The target is a small DUF2093 domain-containing protein from the Hyphomicrobiales. Its sequence is: MNRHEDNFNGNKAELVYGDGEYHVVRRGSYVLCTVTGERILLEDLRYWHADRQEPYVDAAAALKRELELMASK

The starting design is a minibinder of 74 residues: MIIDDPGENELRITNADIEKVKKFKKGETGKTKSGIEYTVKSVSKDSLMVYFPAKSQAEFQRKALRFLIENFYQ

Predicted starting complex, target first:
Amino acid sequence: MNRHEDNFNGNKAELVYGDGEYHVVRRGSYVLCTVTGERILLEDLRYWHADRQEPYVDAAAALKRELELMASK
Amino acid sequence: MIIDDPGENELRITNADIEKVKKFKKGETGKTKSGIEYTVKSVSKDSLMVYFPAKSQAEFQRKALRFLIENFYQ
Repeated sequence: MNRHEDNFNGNKAELVYGDGEYHVVRRGSYVLCTVTGERILLEDLRYWHADRQEPYVDAAAALKRELELMASK
Repeated sequence: MIIDDPGENELRITNADIEKVKKFKKGETGKTKSGIEYTVKSVSKDSLMVYFPAKSQAEFQRKALRFLIENFYQ
């Protein structure tokens, strides 16, 4: 695998989220929570929404996102 | 209100609206209006622990979020 030696650019992963799993499109160590902007190490990633392709740092962030979308309607 | 998931398929709610929490009883099984099955594992004055039968983290998350919205935000 041709790795990015410069961790500045290559640390953020690109994933495709499915129901119950994800697949790595571009290697990296973390993704960013859609709600809080926090880095989520791939080993700690447990929450995401497949249709919106959105990862979340925890259950509270996932809930906040659902509430935000409800309020915008 | 504070939420987390301390065990497999378990949702813990703390610092919740007392009037909404008191509607639940320990050991109760039920369904939300949208059909989400749940079991109440524990209840205190402002806290609730709920179990959802689910085969994956994604299924659990969907059920837990729907339960929260229907019972605490609608």

The site on the target has two parts. Loops supply Asp19, Gly20, Arg46, Tyr47 and Trp48, while a helical stretch presents the mostly nonpolar Ala59, Ala60, Ala62, Leu63, Glu66, Leu67 and Met70. The binder meets this surface with its first strand, its second helix and nearby loops.

All structures and binding effects here are computed predictions, not measurements. Each candidate is built on the best design so far and compared with it.

## Candidate 1: position 61

Arginine in place of Gln61 in the binder, when compared with the starting design, is predicted to produce far looser binding. Gln61, in the second helix, rests against the target's Tyr47. With the longer, positively charged arginine, the binder has no reliable placement, so there are no new contacts to explain the loss. The starting design stays.

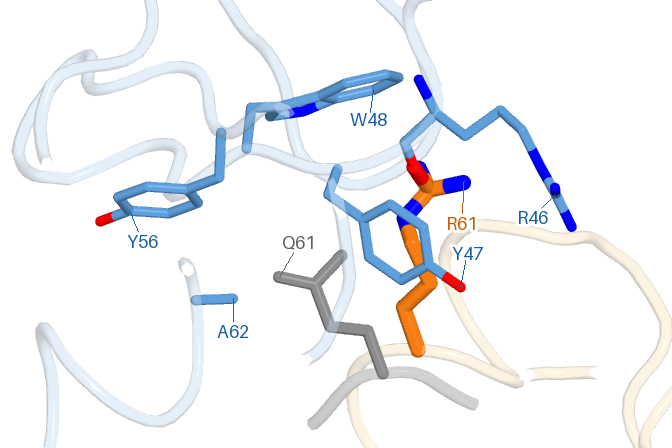
Arginine (orange) in place of the binder's Gln61 (gray), with target residues including Arg46, Tyr47 and Trp48 in blue. In every panel, a dashed line is a polar contact in that particular model; the text goes by what most predictions agree on, which may be fewer bonds.

## Candidate 2: positions 57 and 61

In silico, phenylalanine in place of Gln57, together with arginine in place of Gln61, should raise affinity for the target. Gln57, also in the second helix, only grazes the target's Arg46 and Tyr47, whereas Phe57 lies against both. Arg61 now hydrogen-bonds to the target's backbone at Asp19 and Arg46, and nestles against Tyr47 and Trp48.

Since the arginine fares badly alone, the phenylalanine makes the difference, perhaps by steadying the helix where arginine can reach its partners. Phenylalanine is not tried alone. Both changes carry forward.

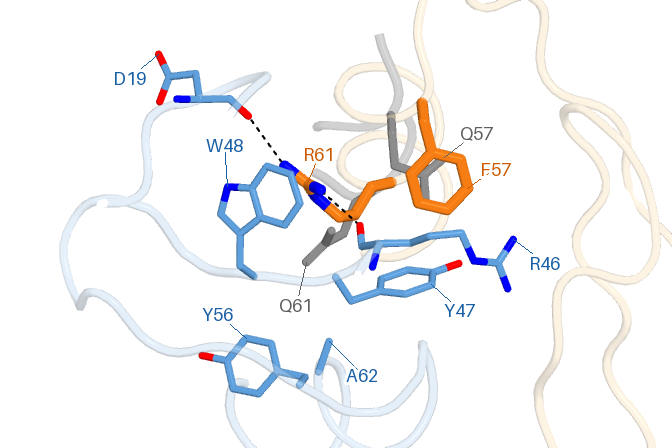
Phenylalanine in place of Gln57 and arginine in place of Gln61, with the target's Asp19, Arg46, Tyr47 and Trp48.

## Candidate 3: tyrosine at 69

With tyrosine in place of Ile69, the modelled complex binds far less tightly than the best design so far. Ile69, late in the second helix, makes a nonpolar contact with the target's Met70. The variant finds no dependable pose, possibly because a large ring with a polar tip fits poorly here. Isoleucine stays.

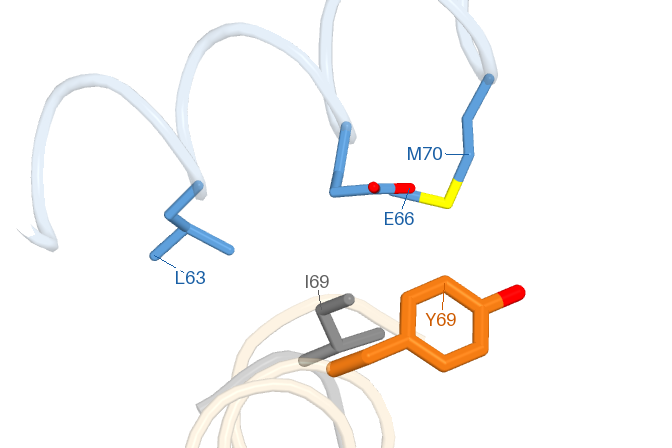
Tyrosine in place of Ile69, with the target's Leu63, Glu66 and Met70.

## Candidate 4: valine at 69

The predicted binding outcome for valine in place of Ile69 is a large loss. Valine keeps isoleucine's branching but is one carbon smaller, and the binder's position becomes uncertain. That carbon may be needed to reach the target's Met70. The change is dropped.

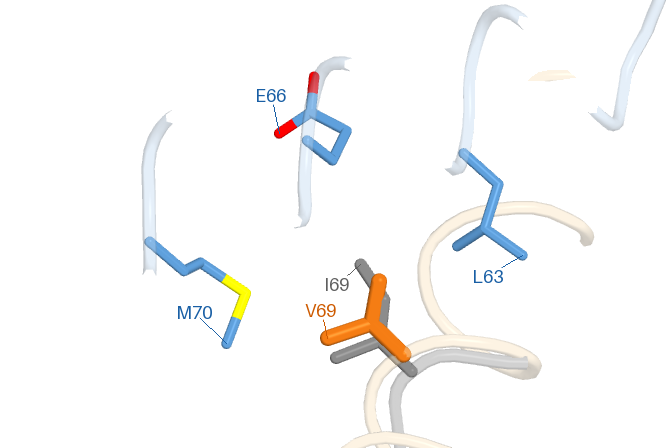
Valine in place of Ile69, with the target's Leu63, Glu66 and Met70.

## Candidate 5: arginine at 73

Once arginine is introduced in place of Tyr73, the computed interaction weakens sharply. Tyr73, in the binder's closing loop, lies against the target's Leu63 and Leu67. Leucines offer nothing to offset a charge, which may be why no clear pose emerges. Tyrosine is retained.

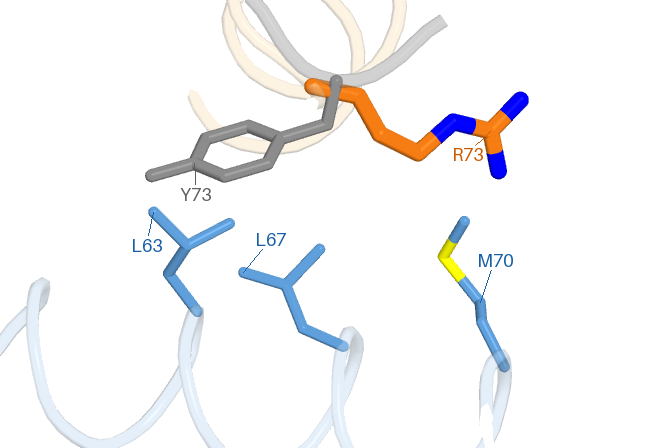
Arginine in place of Tyr73, laid onto the earlier pose, with the target's Leu63, Leu67 and Met70.

## Candidate 6: positions 2 and 3

With lysine in place of Ile2 and leucine in place of Ile3, the binder's expected grip is much looser than before. In the first strand, Ile2 has no lasting target contact, while Ile3 sits against the target's Ala59 and Leu63. The variant cannot be placed reliably. Either the new charge or the altered branching could be responsible, and neither change is kept.

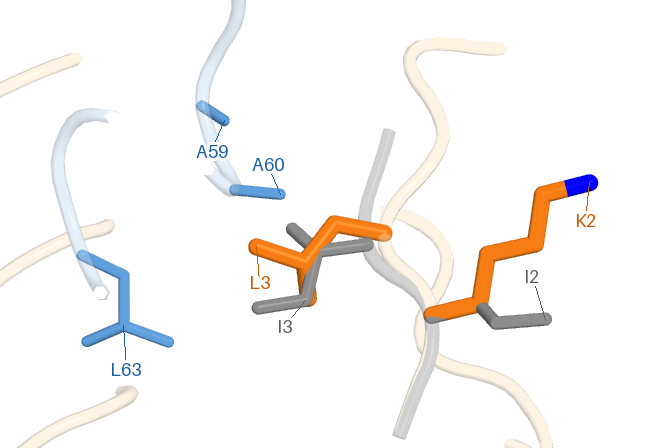
Lysine in place of Ile2 and leucine in place of Ile3, laid onto the earlier pose, with the target's Ala59, Ala60 and Leu63.

## Candidate 7: positions 23, 44, 60 and 65

Arginine in place of Lys23, glycine in place of Ser44, tyrosine in place of Phe60 and isoleucine in place of Leu65 together produce tighter predicted binding. Positions 23, in the first helix, and 44, in a loop, make no consistent target contact before or after. In the second helix, position 60 still just brushes the target's Tyr47, and position 65 still meets its Ala62 and Leu63.

The new contacts appear elsewhere: the binder's Arg62 forms a salt bridge with the target's Asp19, and the binder's Ile69 reaches the target's Glu66. The helix may have settled a little differently, but no single change can take the credit. All four carry forward.

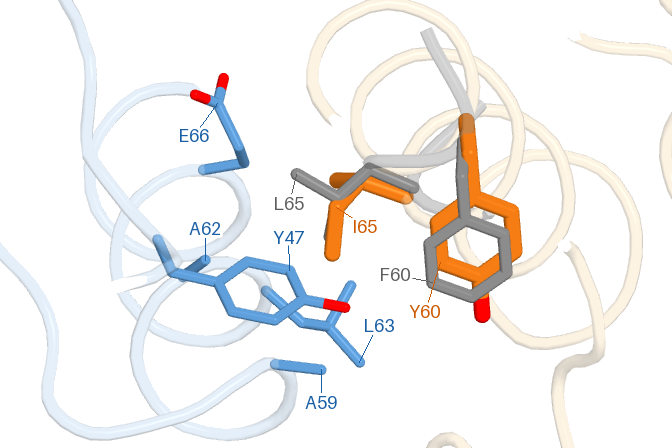
Tyrosine in place of Phe60 and isoleucine in place of Leu65, with the target's Tyr47, Ala62, Leu63 and Glu66.

## Candidate 8: positions 57, 61, 65 and 73

In silico, arginine in place of Phe57, asparagine in place of Arg61, leucine in place of Ile65 and phenylalanine in place of Tyr73 should greatly lower affinity. Phe57 and Arg61 engage the target's loops, while Ile65 and Tyr73 meet its helical surface. The variant has no trustworthy pose. Losing the pair at the loops is a plausible cause, though the effects cannot be separated. The set is discarded.

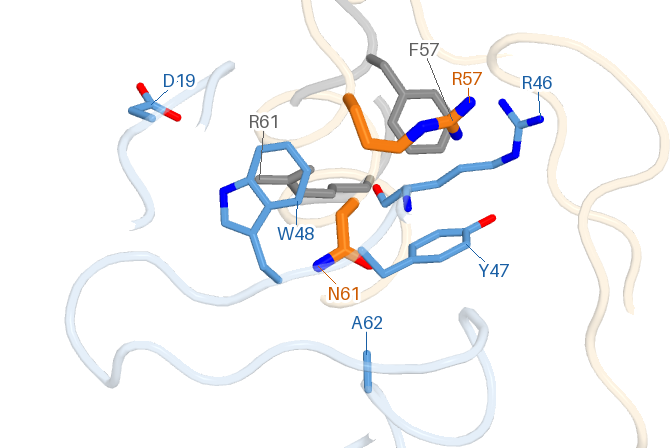
Arginine in place of Phe57 and asparagine in place of Arg61, with the target's Asp19, Arg46, Tyr47 and Trp48.

## Candidate 9: phenylalanine at 73

With only phenylalanine in place of Tyr73, the complex is predicted to bind more tightly than the best design so far. Both rings contact the target's Leu63 and Leu67. The only chemical difference is tyrosine's hydroxyl, so this greasy patch probably prefers a fully nonpolar ring. Phe73 carries forward.

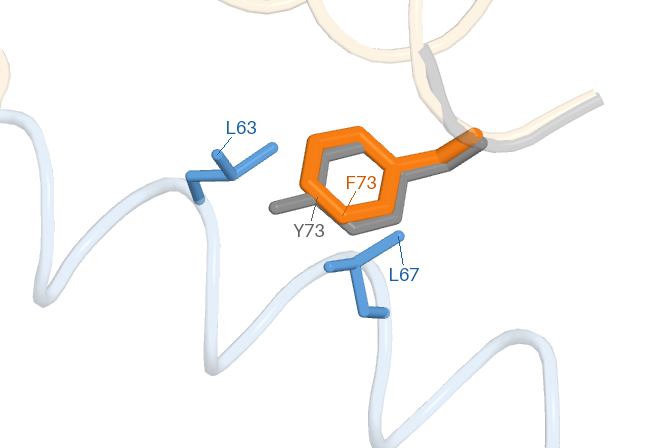
Phenylalanine in place of Tyr73, with the target's Leu63 and Leu67.

## Candidate 10: positions 1 and 73

The computed binding outcome for leucine in place of both Met1 and Phe73 is a large loss. Met1, at the binder's N-terminus, only skims the target's Leu63, whereas Phe73 covers Leu63 and Leu67. No firm placement survives. The missing ring is the likelier culprit, although neither change is tested alone. Both are dropped.

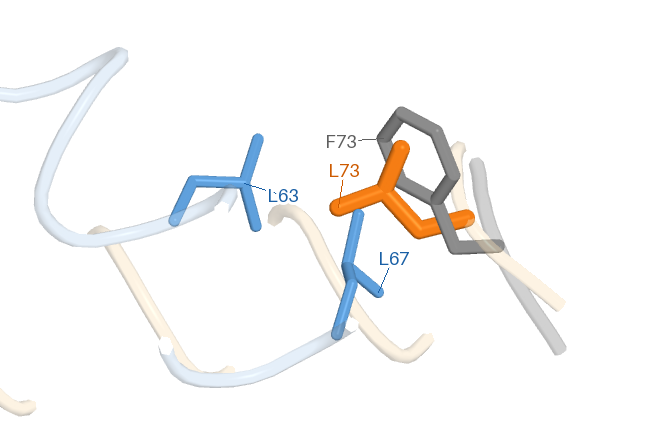
Leucine in place of Phe73, laid onto the earlier pose, with the target's Leu63 and Leu67.

## Candidate 11: position 74

Once isoleucine is introduced in place of Gln74, the modelled interaction persists essentially unaltered. The binder's last residue goes from glancing off the target's Met70 to resting against it. A contact at a chain end may be too mobile to add much. Glutamine stays.

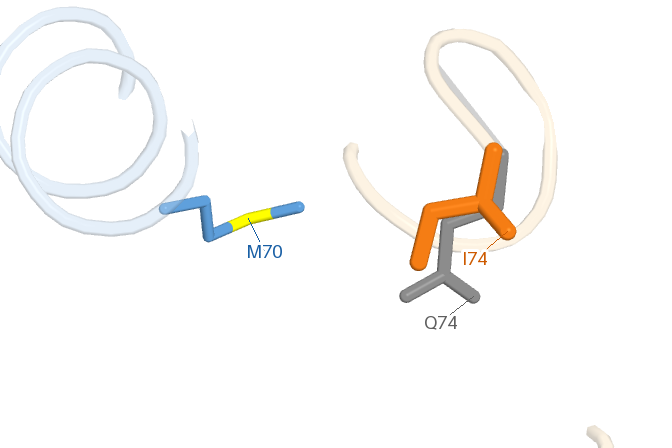
Isoleucine in place of Gln74, with the target's Met70.

## Candidate 12: positions 58 and 65

With aspartate in place of Ala58 and alanine in place of Ile65, the predicted grip is far looser than before. Ala58, in the second helix, sits against the target's Asp19, and Ile65 against its Leu63. The variant adopts a different pose, in which Asp58 has no stable partner and Ala65 meets the target's Leu67, Met70 and Ala71. Repulsion between the aspartates, lost nonpolar bulk, or both could drive the shift. Neither change is kept.

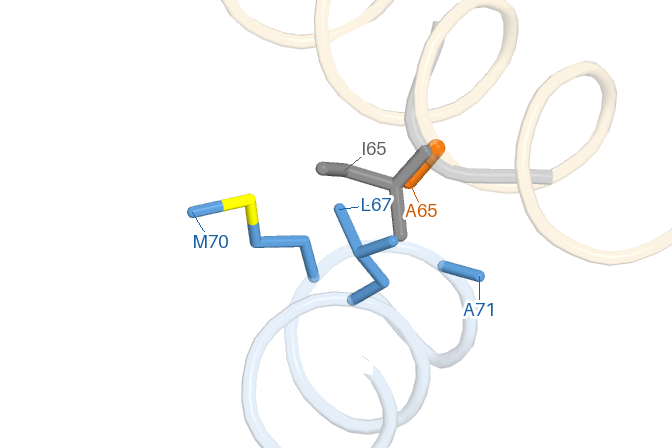
Alanine in place of Ile65, with the old binder laid onto the new pose beside the target's Leu67, Met70 and Ala71.

## Candidate 13: positions 61 and 69

Aspartate in place of Arg61 and tryptophan in place of Ile69 are expected to produce much looser binding, and the pose becomes unreliable. Aspartate cannot donate arginine's hydrogen bonds to the target's backbone. Tryptophan may be too bulky for isoleucine's spot among the target's Leu63, Glu66 and Met70. Either could explain the loss, and both are discarded.

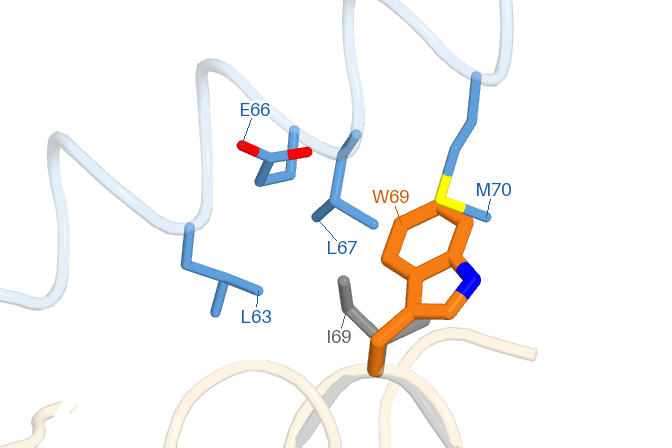
Tryptophan in place of Ile69, laid onto the earlier pose, with the target's Leu63, Glu66, Leu67 and Met70.

## Candidate 14: arginine at 58

In silico, arginine in place of Ala58 should lower affinity steeply. Alanine touches the target's Asp19, so a positive charge might seem a natural match, yet the variant has no settled placement. Space may matter more than charge this close to the loop. Alanine stays.

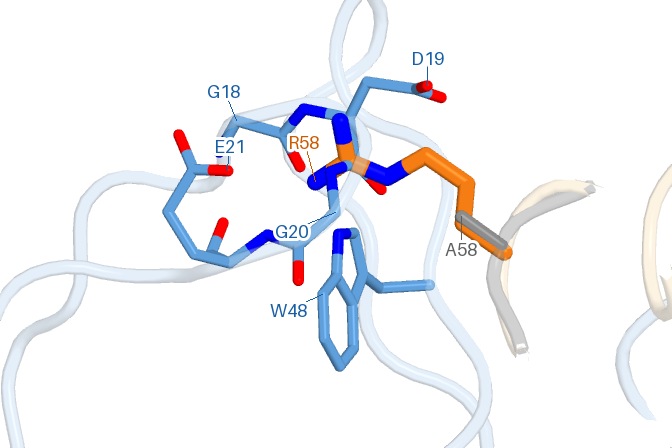
Arginine in place of Ala58, laid onto the earlier pose, with the target's Asp19, Gly20, Glu21 and Trp48.

## Candidate 15: valines and a proline

With valine in place of each of Phe57, Arg61 and Phe73, and proline in place of Ile65, the modelled complex binds far less tightly than the best design so far. The changes remove both rings and arginine's hydrogen bonds, affecting both parts of the site, and proline may distort the second helix. No convincing pose remains, and the blame cannot be divided. None is kept.

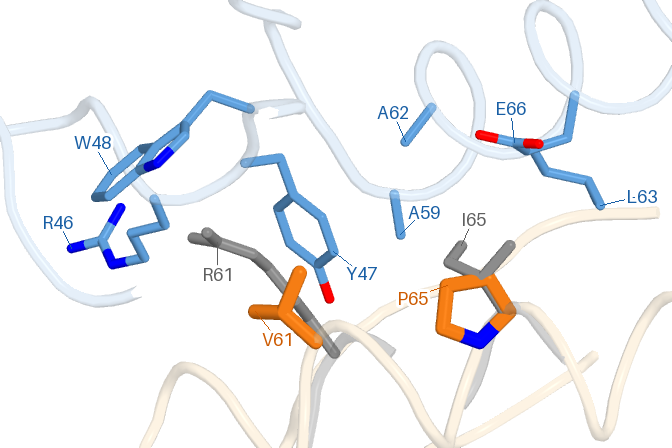
Valine in place of Arg61 and proline in place of Ile65, laid onto the earlier pose, with the target's Arg46, Tyr47, Trp48 and Leu63.

## Candidate 16: threonine at 73

The predicted binding outcome for threonine in place of Phe73 is a loss. Threonine still touches the target's Leu63 and Leu67 but, being smaller and partly polar, probably covers them less well. Phenylalanine stays.

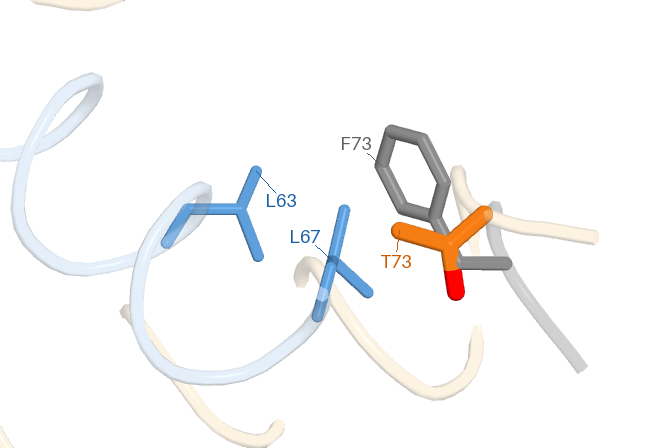
Threonine in place of Phe73, with the target's Leu63 and Leu67.

## Candidate 17: positions 58, 69, 73 and 74

Once the binder has proline in place of Ala58, valine in place of Ile69, methionine in place of Phe73 and phenylalanine in place of Gln74, the computed interaction weakens greatly. The old contacts with the target's Asp19 and helical surface give way to an uncertain pose. Valine at 69 fares badly alone in an earlier background and may contribute here, as may the others. All are dropped.

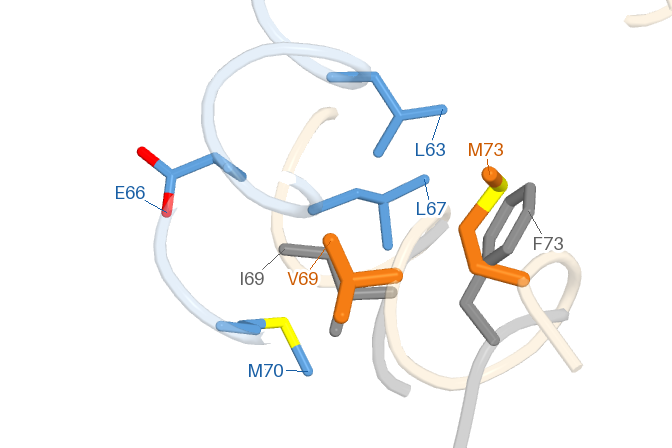
Valine in place of Ile69 and methionine in place of Phe73, with the target's Leu63, Glu66, Leu67 and Met70.

## The resulting design

Candidate 9 is the best overall, with a confidently modelled interface and far better predicted binding than the start. It carries Arg23, Gly44, Phe57, Tyr60, Arg61, Ile65 and Phe73.

Its sequence is: MIIDDPGENELRITNADIEKVKRFKKGETGKTKSGIEYTVKSVGKDSLMVYFPAKSFAEYRRKAIRFLIENFFQ

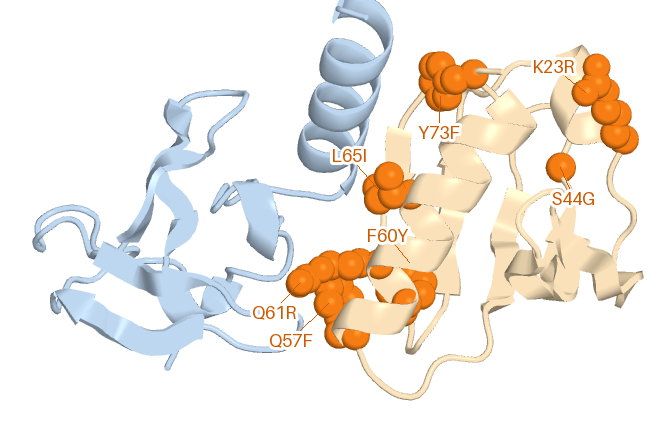
The whole final complex, with the target in pale blue, the binder in pale orange and side chains that differ from the start as orange spheres.

## What this target wants

At the target's loops, the predictions favor the binder's Phe57 and Arg61 as a pair: a ring against Arg46 and Tyr47, and a long hydrogen-bond donor reaching the backbone. Facing the target's Asp19, they favor a small Ala58, with the binder's Arg62 supplying the salt bridge. The binder's Asp5 adds a hydrogen bond to the target's Tyr47.

Along the target's helical surface, centered on Leu63, they favor closely fitted nonpolar side chains: the binder's Ile3, Ile65, Leu68, Ile69 and Phe73. They disfavor arginine at 61 without its phenylalanine partner, a large charged residue at 58, a shorter or aromatic side chain at 69, and a charged or small polar replacement for the ring at 73.